Designing a nanobody against phosphopantetheine adenylyltransferase

The target, bacterial phosphopantetheine adenylyltransferase: MGKRVVYPGTFDPPHYGHLDIVKRSARIFDEVVVAVAKKPRKFLLFDAEERVKMFEKMVEDIPNVEVKMFDCLLVDFMKREGINVIVRGVRLFTDFEYELQIALTNYKLAGVETVFMMPSQEYIHISSTIVRDVASYCGDLDNMVHPYVKQKLREKFNCGS

The starting nanobody: QVQLQESGGGLVQAGGSLRLSCAASGRTSSIVDMGWFRQAPGKEREFVAAIILLSGFTYDADSVKGRFAISRDNAKNTVYLQMNSLKPEDTAVYYCAATDGYLNPDDDAGQPYWGQGTQVTVSS

The two are predicted to dock like this:
Amino acid sequence: MGKRVVYPGTFDPPHYGHLDIVKRSARIFDEVVVAVAKKPRKFLLFDAEERVKMFEKMVEDIPNVEVKMFDCLLVDFMKREGINVIVRGVRLFTDFEYELQIALTNYKLAGVETVFMMPSQEYIHISSTIVRDVASYCGDLDNMVHPYVKQKLREKFNCGS
Amino acid sequence: QVQLQESGGGLVQAGGSLRLSCAASGRTSSIVDMGWFRQAPGKEREFVAAIILLSGFTYDADSVKGRFAISRDNAKNTVYLQMNSLKPEDTAVYYCAATDGYLNPDDDAGQPYWGQGTQVTVSS
């Protein structure tokens, strides 16, 4: 029986750190579902449809990855999709403490397991917050985000071409 | 740890204006974004507006675009939400929120820091 896993997040915007986790998950698991939260409790630069489209562009060449939107509890989405494993990226020890509390809560609520992955050294410094900061200065986004995502950030911040 | 204190809520007639304030105190040097959410009775908490503290760039929800403006003072520990042309639909508890650059998990766990909220009521 093949394993389907979910990689959930806000992805505002998606970046190469997210892509690294997806690529590595796609080598380990039979299918990866990237699940984009429609209404997270976070500041939103892009709407959910834009975030889905950006992630789809990043992963278009990876055949066992699909991108979906959800507007419910993650565990309820997972139940509908028949998925019992969550994949999360962990960059710092302090990230792990928060992620562990969430993982234990999800296990208690629905019996789902969480697998943590450390990003590769090349991408460990990238976060959506840093990407938004750099983009807001019209800074150099090369090596941080996919070209399609770069285009959308530059449009959002009015950064000429 | 960071504490957020909102002020400036109240009762206002439709078409009127209010200005909300949010002061941050404590370990504020790691805060990268500040902004506002709101929650009407029986509804989910929704994003209203945010400002990227270093660049000063602001962004807001479509439902308030052109009517609300987020800003900050030079001290960068206080943000404001100027609310103009208020409608009864804007009635909600307004929450200040702040994002910590070191503790910013990219999931739906929410923002690391929240204020206690301030009530805005818009009467017709």

The site combines target loops around T10, P40 to L45 and R91 with helices bearing H18, Y98 and S128 to Y137. Residues are numbered sequentially along each chain, without an antibody numbering scheme. Every structure and effect on binding here comes from computation, and none is measured. Each variant builds on the running best and is compared with it.

1. N104->D puts an acid in the binder's CDR3. The starting design has no reliable pose, so N104 has no assignable partners. Carrying N104->D, the modelled complex appears far more stable and becomes the running best. D104 rests on target S127 and hydrogen-bonds to the backbone of S128. Carboxylates suit the exposed backbone amides at the start of a helix, which may explain the gain.

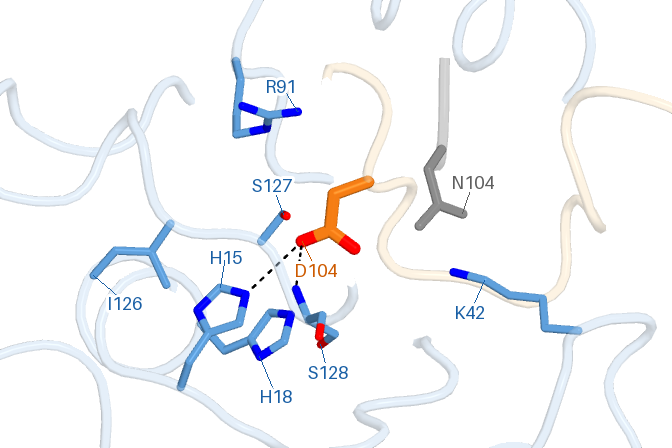
N104->D near target K42, S127 and S128, with the old side chain gray, the new one orange and target residues blue. Here and below, any dashes link polar atoms that lie close in one sampled model; only those that persist from model to model count as bonds in the text.

2. A109->P replaces a CDR3 alanine with no consistent target partner. The substitution is predicted to weaken binding and is dropped. Proline only grazes target I102, though binder D104 gains a salt bridge to target K42. The contacts don't explain the loss; proline may restrict the loop unfavorably.

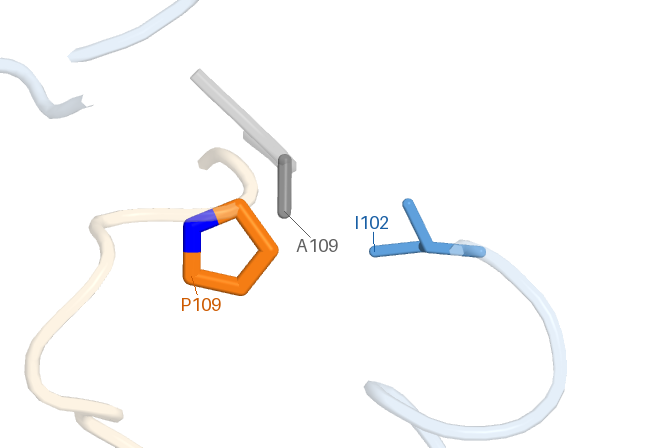
A109->P beside target I102.

3. D33->E in CDR1 comes with T99->N in CDR3. Both old residues lie against target F43, and D33 forms a salt bridge with target R132. Predicted recognition of the target is better, and both substitutions carry forward. E33 keeps both contacts, while N99 only brushes target F43, T129 and R132. Binder Y102 now meets target L92, and D104 pairs with target K42. These additions may account for the gain, but neither substitution can be credited alone.

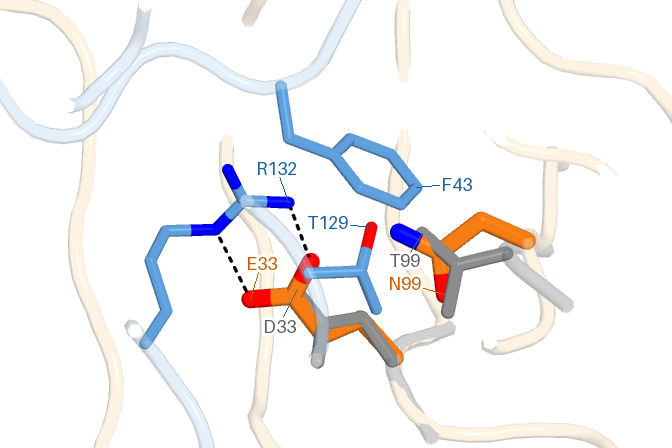
D33->E and T99->N with target F43, T129 and R132.

4. L54->M in CDR2 comes with Q111->V in CDR3. L54 packs against target Y137 and hydrogen-bonds to it through its backbone. Q111 lies along target R41 to F43, bonding to the backbones of R41 and F43. With this pair, the modelled complex appears less stable, so the running best stands. Methionine preserves leucine's contacts, but valine has no side-chain amide and loses the bond to F43, a plausible cause.

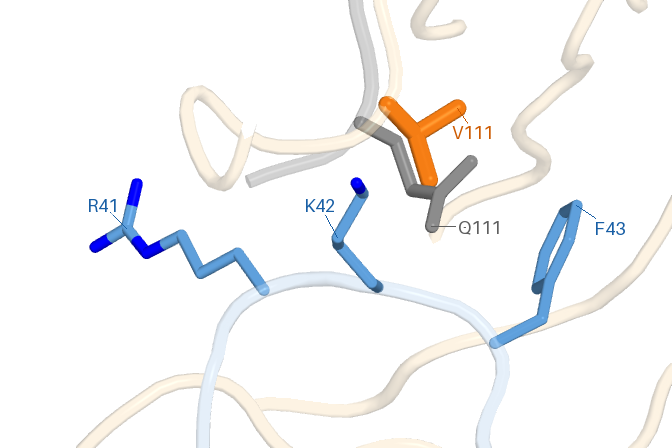
Q111->V against target R41, K42 and F43.

5. F57->S and N99->G shrink two binder residues. F57, in CDR2, rests on target F157, while N99 lightly touches target F43, T129 and R132. The pair is predicted to weaken binding greatly and is discarded. The nanobody docks differently, with S57 grazing target Q101 and G99 grazing L73. Losing the aromatic contact or loosening CDR3 could be responsible.

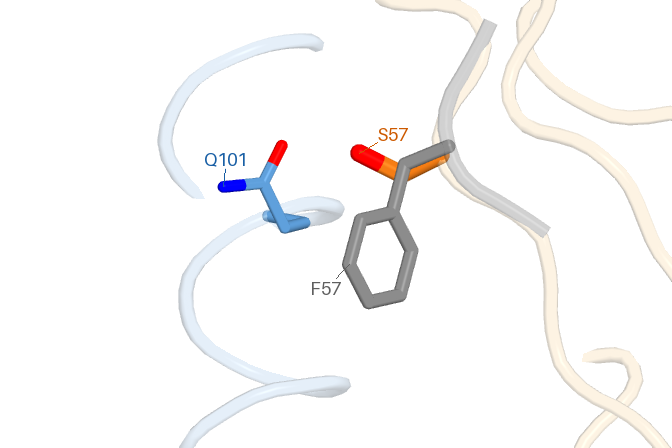
F57->S near target Q101, with the old binder overlaid on the variant's pose.

6. G35->A adds a methyl group at the end of CDR1, where glycine just reaches target F43. Predicted recognition is much poorer, so glycine stays. No dependable pose remains. Having no side chain may be what leaves room for the F43 ring.

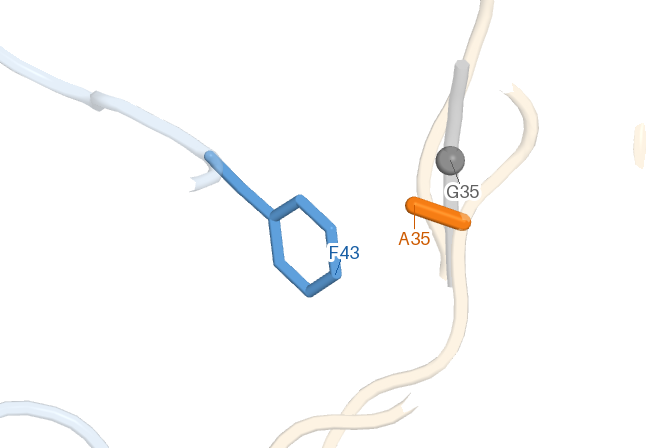
G35->A beside target F43.

7. A97->I and D107->F enlarge two CDR3 residues. A97 contacts target F43, and D107 lies against target R88, near the like-charged E99. Carrying both, the modelled complex appears far less stable, and neither is kept. I97 still meets F43, but the pose shifts, and F107 settles among target residues including H18, I21 and P119. Binder D104 loses its bonds to target K42 and T129, suggesting that added bulk displaces useful polar contacts.

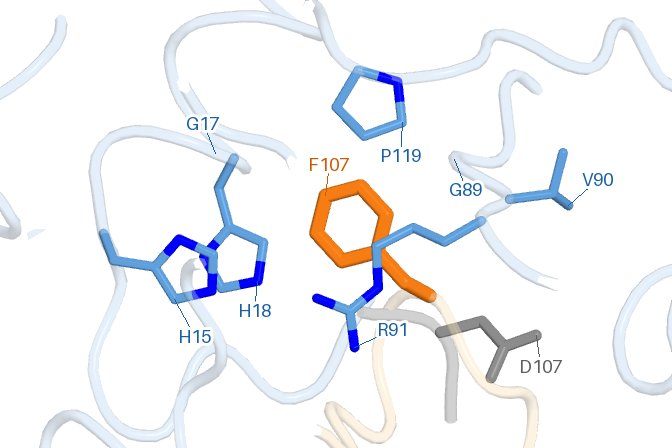
D107->F among target G17, H18, R91 and P119, with the old binder overlaid on the variant's pose.

8. E33->D and L54->I alter the binder residues that meet target F43 and R132, and target Y137, respectively. Together they are predicted to weaken binding sharply and are set aside. Those contacts survive, and I54 adds target D133, but the shorter D33 also sits near that acid. Binder S55 loses its backbone bond to Y137, and Y102 leaves target L92. Charge repulsion and isoleucine's branching may both contribute.

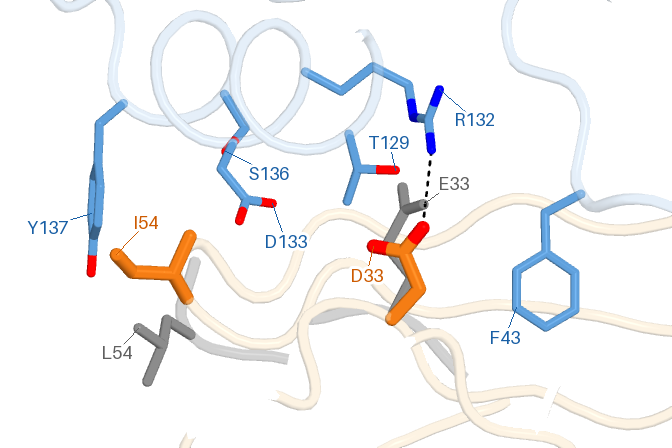
E33->D and L54->I with target F43, R132, D133 and Y137.

9. A50->V and L54->V both fall in CDR2, where A50 touches target F43 and L54 touches target Y137. Computed recognition is far poorer, leaving the running best unchanged. In a different pose, V50 meets target Y98 and V54 skims T105 and L109. Valine at 50 may crowd F43, although its effect is not isolated.

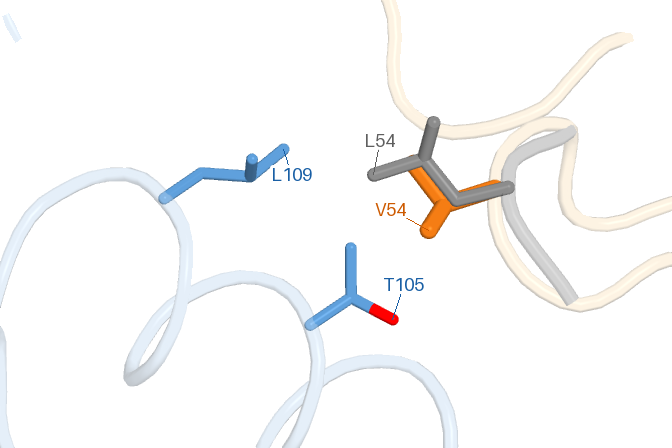
L54->V near target T105 and L109, with the old binder overlaid on the variant's pose.

10. G35->S puts a small polar side chain on the binder glycine bordering target F43. With serine here, the modelled complex appears much less stable, and glycine is retained. As with alanine, no reliable pose emerges, which points to size more than polarity as the problem.

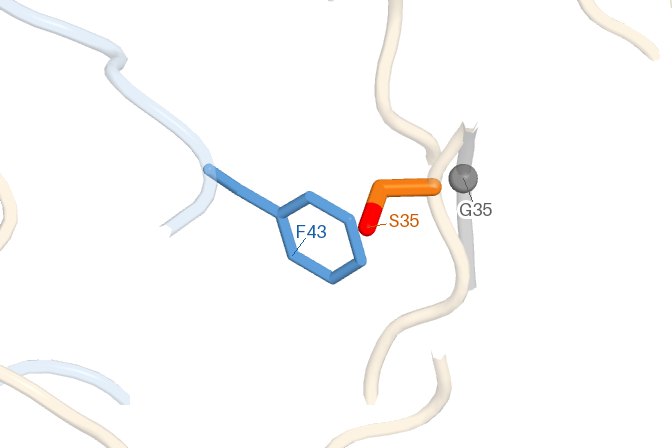
G35->S beside target F43, with the variant overlaid on the earlier pose.

11. G35->S now comes with D107->E, lengthening the binder acid beside target R88 and E99. The pair is predicted to weaken binding severely and is not kept. The pose is again uncertain. Serine does this by itself, so little can be learned about E107.

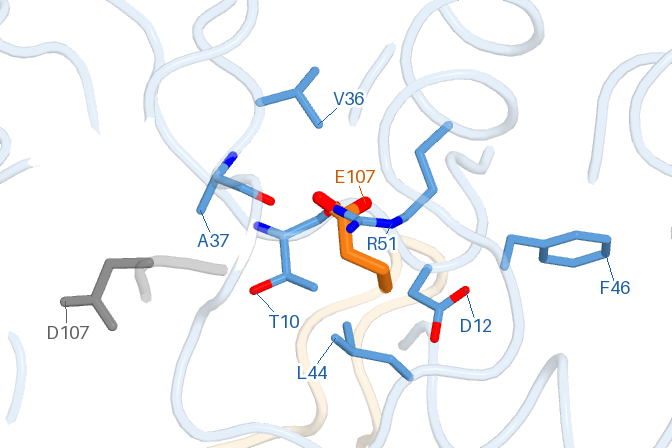
D107->E near target T10, A37 and L44, with the variant overlaid on the earlier pose.

12. L54->D comes with D108->E. L54 sits on target Y137, and D108, in CDR3, touches target P40 and F70. Predicted recognition is better, making this the running best. D54 still packs on Y137 and now hydrogen-bonds through its side chain, while E108 keeps only F70. Binder G101 gains a backbone bond to target R91, and S55 loses one to Y137. Aspartate plausibly suits the tyrosine's hydroxyl, but either substitution could drive the gain.

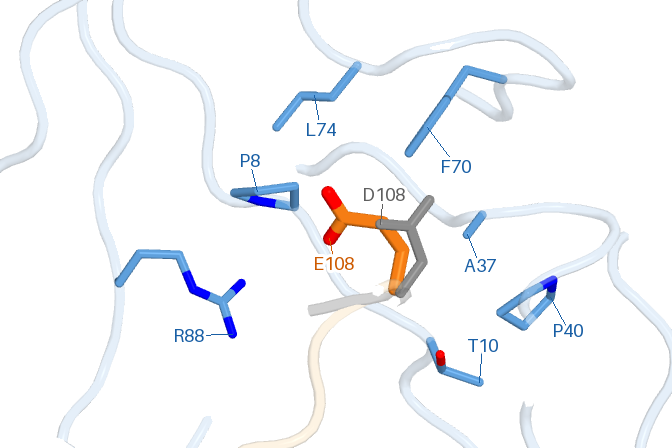
D108->E near target P40, F70, L74 and R88.

13. I52->V and Q111->S shorten two binder side chains. I52, in CDR2, packs against target D133, S136 and F157, and Q111 follows target R41 to F43. Carrying these, the modelled complex appears far less stable, and both are rejected. V52 no longer reaches F157, and S111 keeps only the backbone bond to R41. Other contacts are traded, with binder P105 and D106 losing their packing on target Y98 and F11. Reach seems to matter at one or both positions.

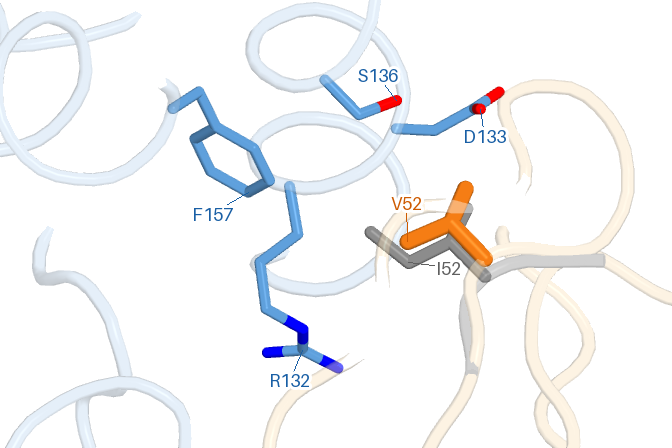
I52->V with target D133, S136 and F157.

14. Y59->R comes with G101->S. Y59, in CDR2, covers target F43, L44 and L45, while the G101 backbone bonds to target R91. The pair is predicted to weaken binding and is dropped. R59 touches L45 and bonds to the L44 backbone but leaves F43, and S101 barely reaches R91. New bonds from binder D107 to target K42 apparently cannot offset the lost packing and backbone bonds to R91.

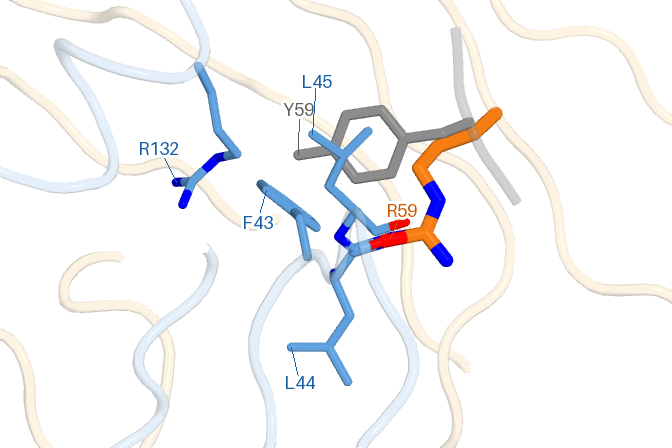
Y59->R with target F43, L44, L45 and R132.

15. P105->L and G110->D both alter CDR3. P105 rests on target Y98 and E99, and G110 skims target R41, K42 and Y98. Computed recognition is much poorer, so neither carries forward. L105 moves to target H18 and P119, D110 bonds through its backbone to K42, and binder G101 loses its bond to target R91. The proline, the glycine or both probably help shape the loop.

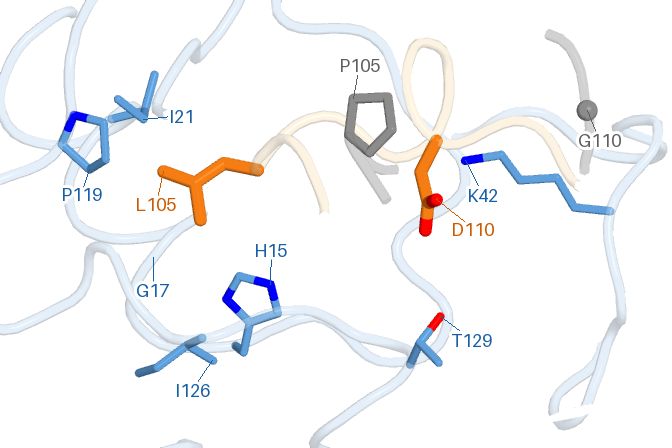
P105->L and G110->D near target I21, K42 and P119, with the old binder overlaid on the variant's pose.

16. Y59->R alone replaces the binder ring covering target F43 to L45. With this substitution, the modelled complex appears far less stable, and tyrosine stays. The nanobody adopts another pose, with R59 against target Y98. Both arginine variants lose ground, suggesting that this hydrophobic patch prefers a ring to a flexible positive charge.

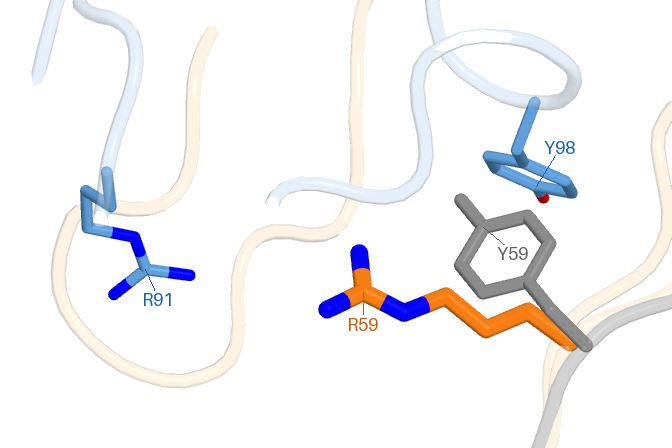
Y59->R near target R91 and Y98, with the old binder overlaid on the variant's pose.

The overall best is variant 12, carrying D33->E, L54->D, T99->N, N104->D and D108->E. It has a confident modelled interface and is predicted to bind far better than the start.

Its sequence: QVQLQESGGGLVQAGGSLRLSCAASGRTSSIVEMGWFRQAPGKEREFVAAIILDSGFTYDADSVKGRFAISRDNAKNTVYLQMNSLKPEDTAVYYCAANDGYLDPDDEAGQPYWGQGTQVTVSS

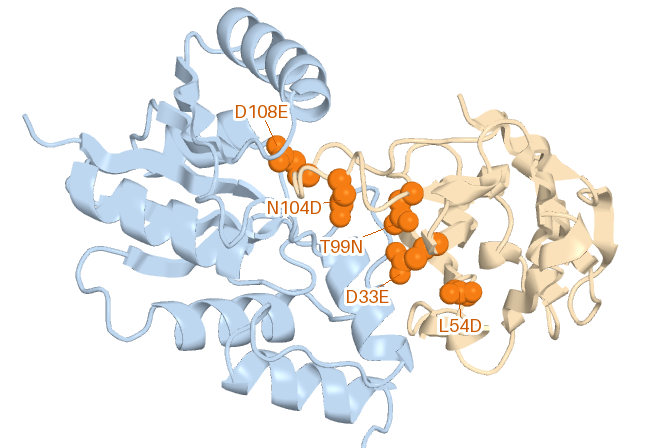
The final complex, with the target pale blue, the binder pale orange and side chains that differ from the start as orange spheres.

The predictions favor a binder that cradles target F43, with aromatic residues at binder positions 37, 47 and 59, glycine at 35 and alanines at 50 and 97. Binder Q111 holds the same target loop through backbone-directed hydrogen bonds, while I52 and F57 supply hydrophobic contact with target F157.

They also favor well-placed acids. Binder D104, the one gain traced to a single substitution, engages target K42 and the helix start around S127 to T129. Binder E33 pairs with target R132, D54 bonds to target Y137, and D106 bonds to target F11 and H18.

The clearest things to avoid are even a small side chain at binder position 35, arginine at 59 and proline at 109. With less certainty, since these changes came in pairs, the predictions also discourage extra bulk around target F43, shorter residues at binder positions 52, 57 and 111, and replacing the CDR3 glycines or P105.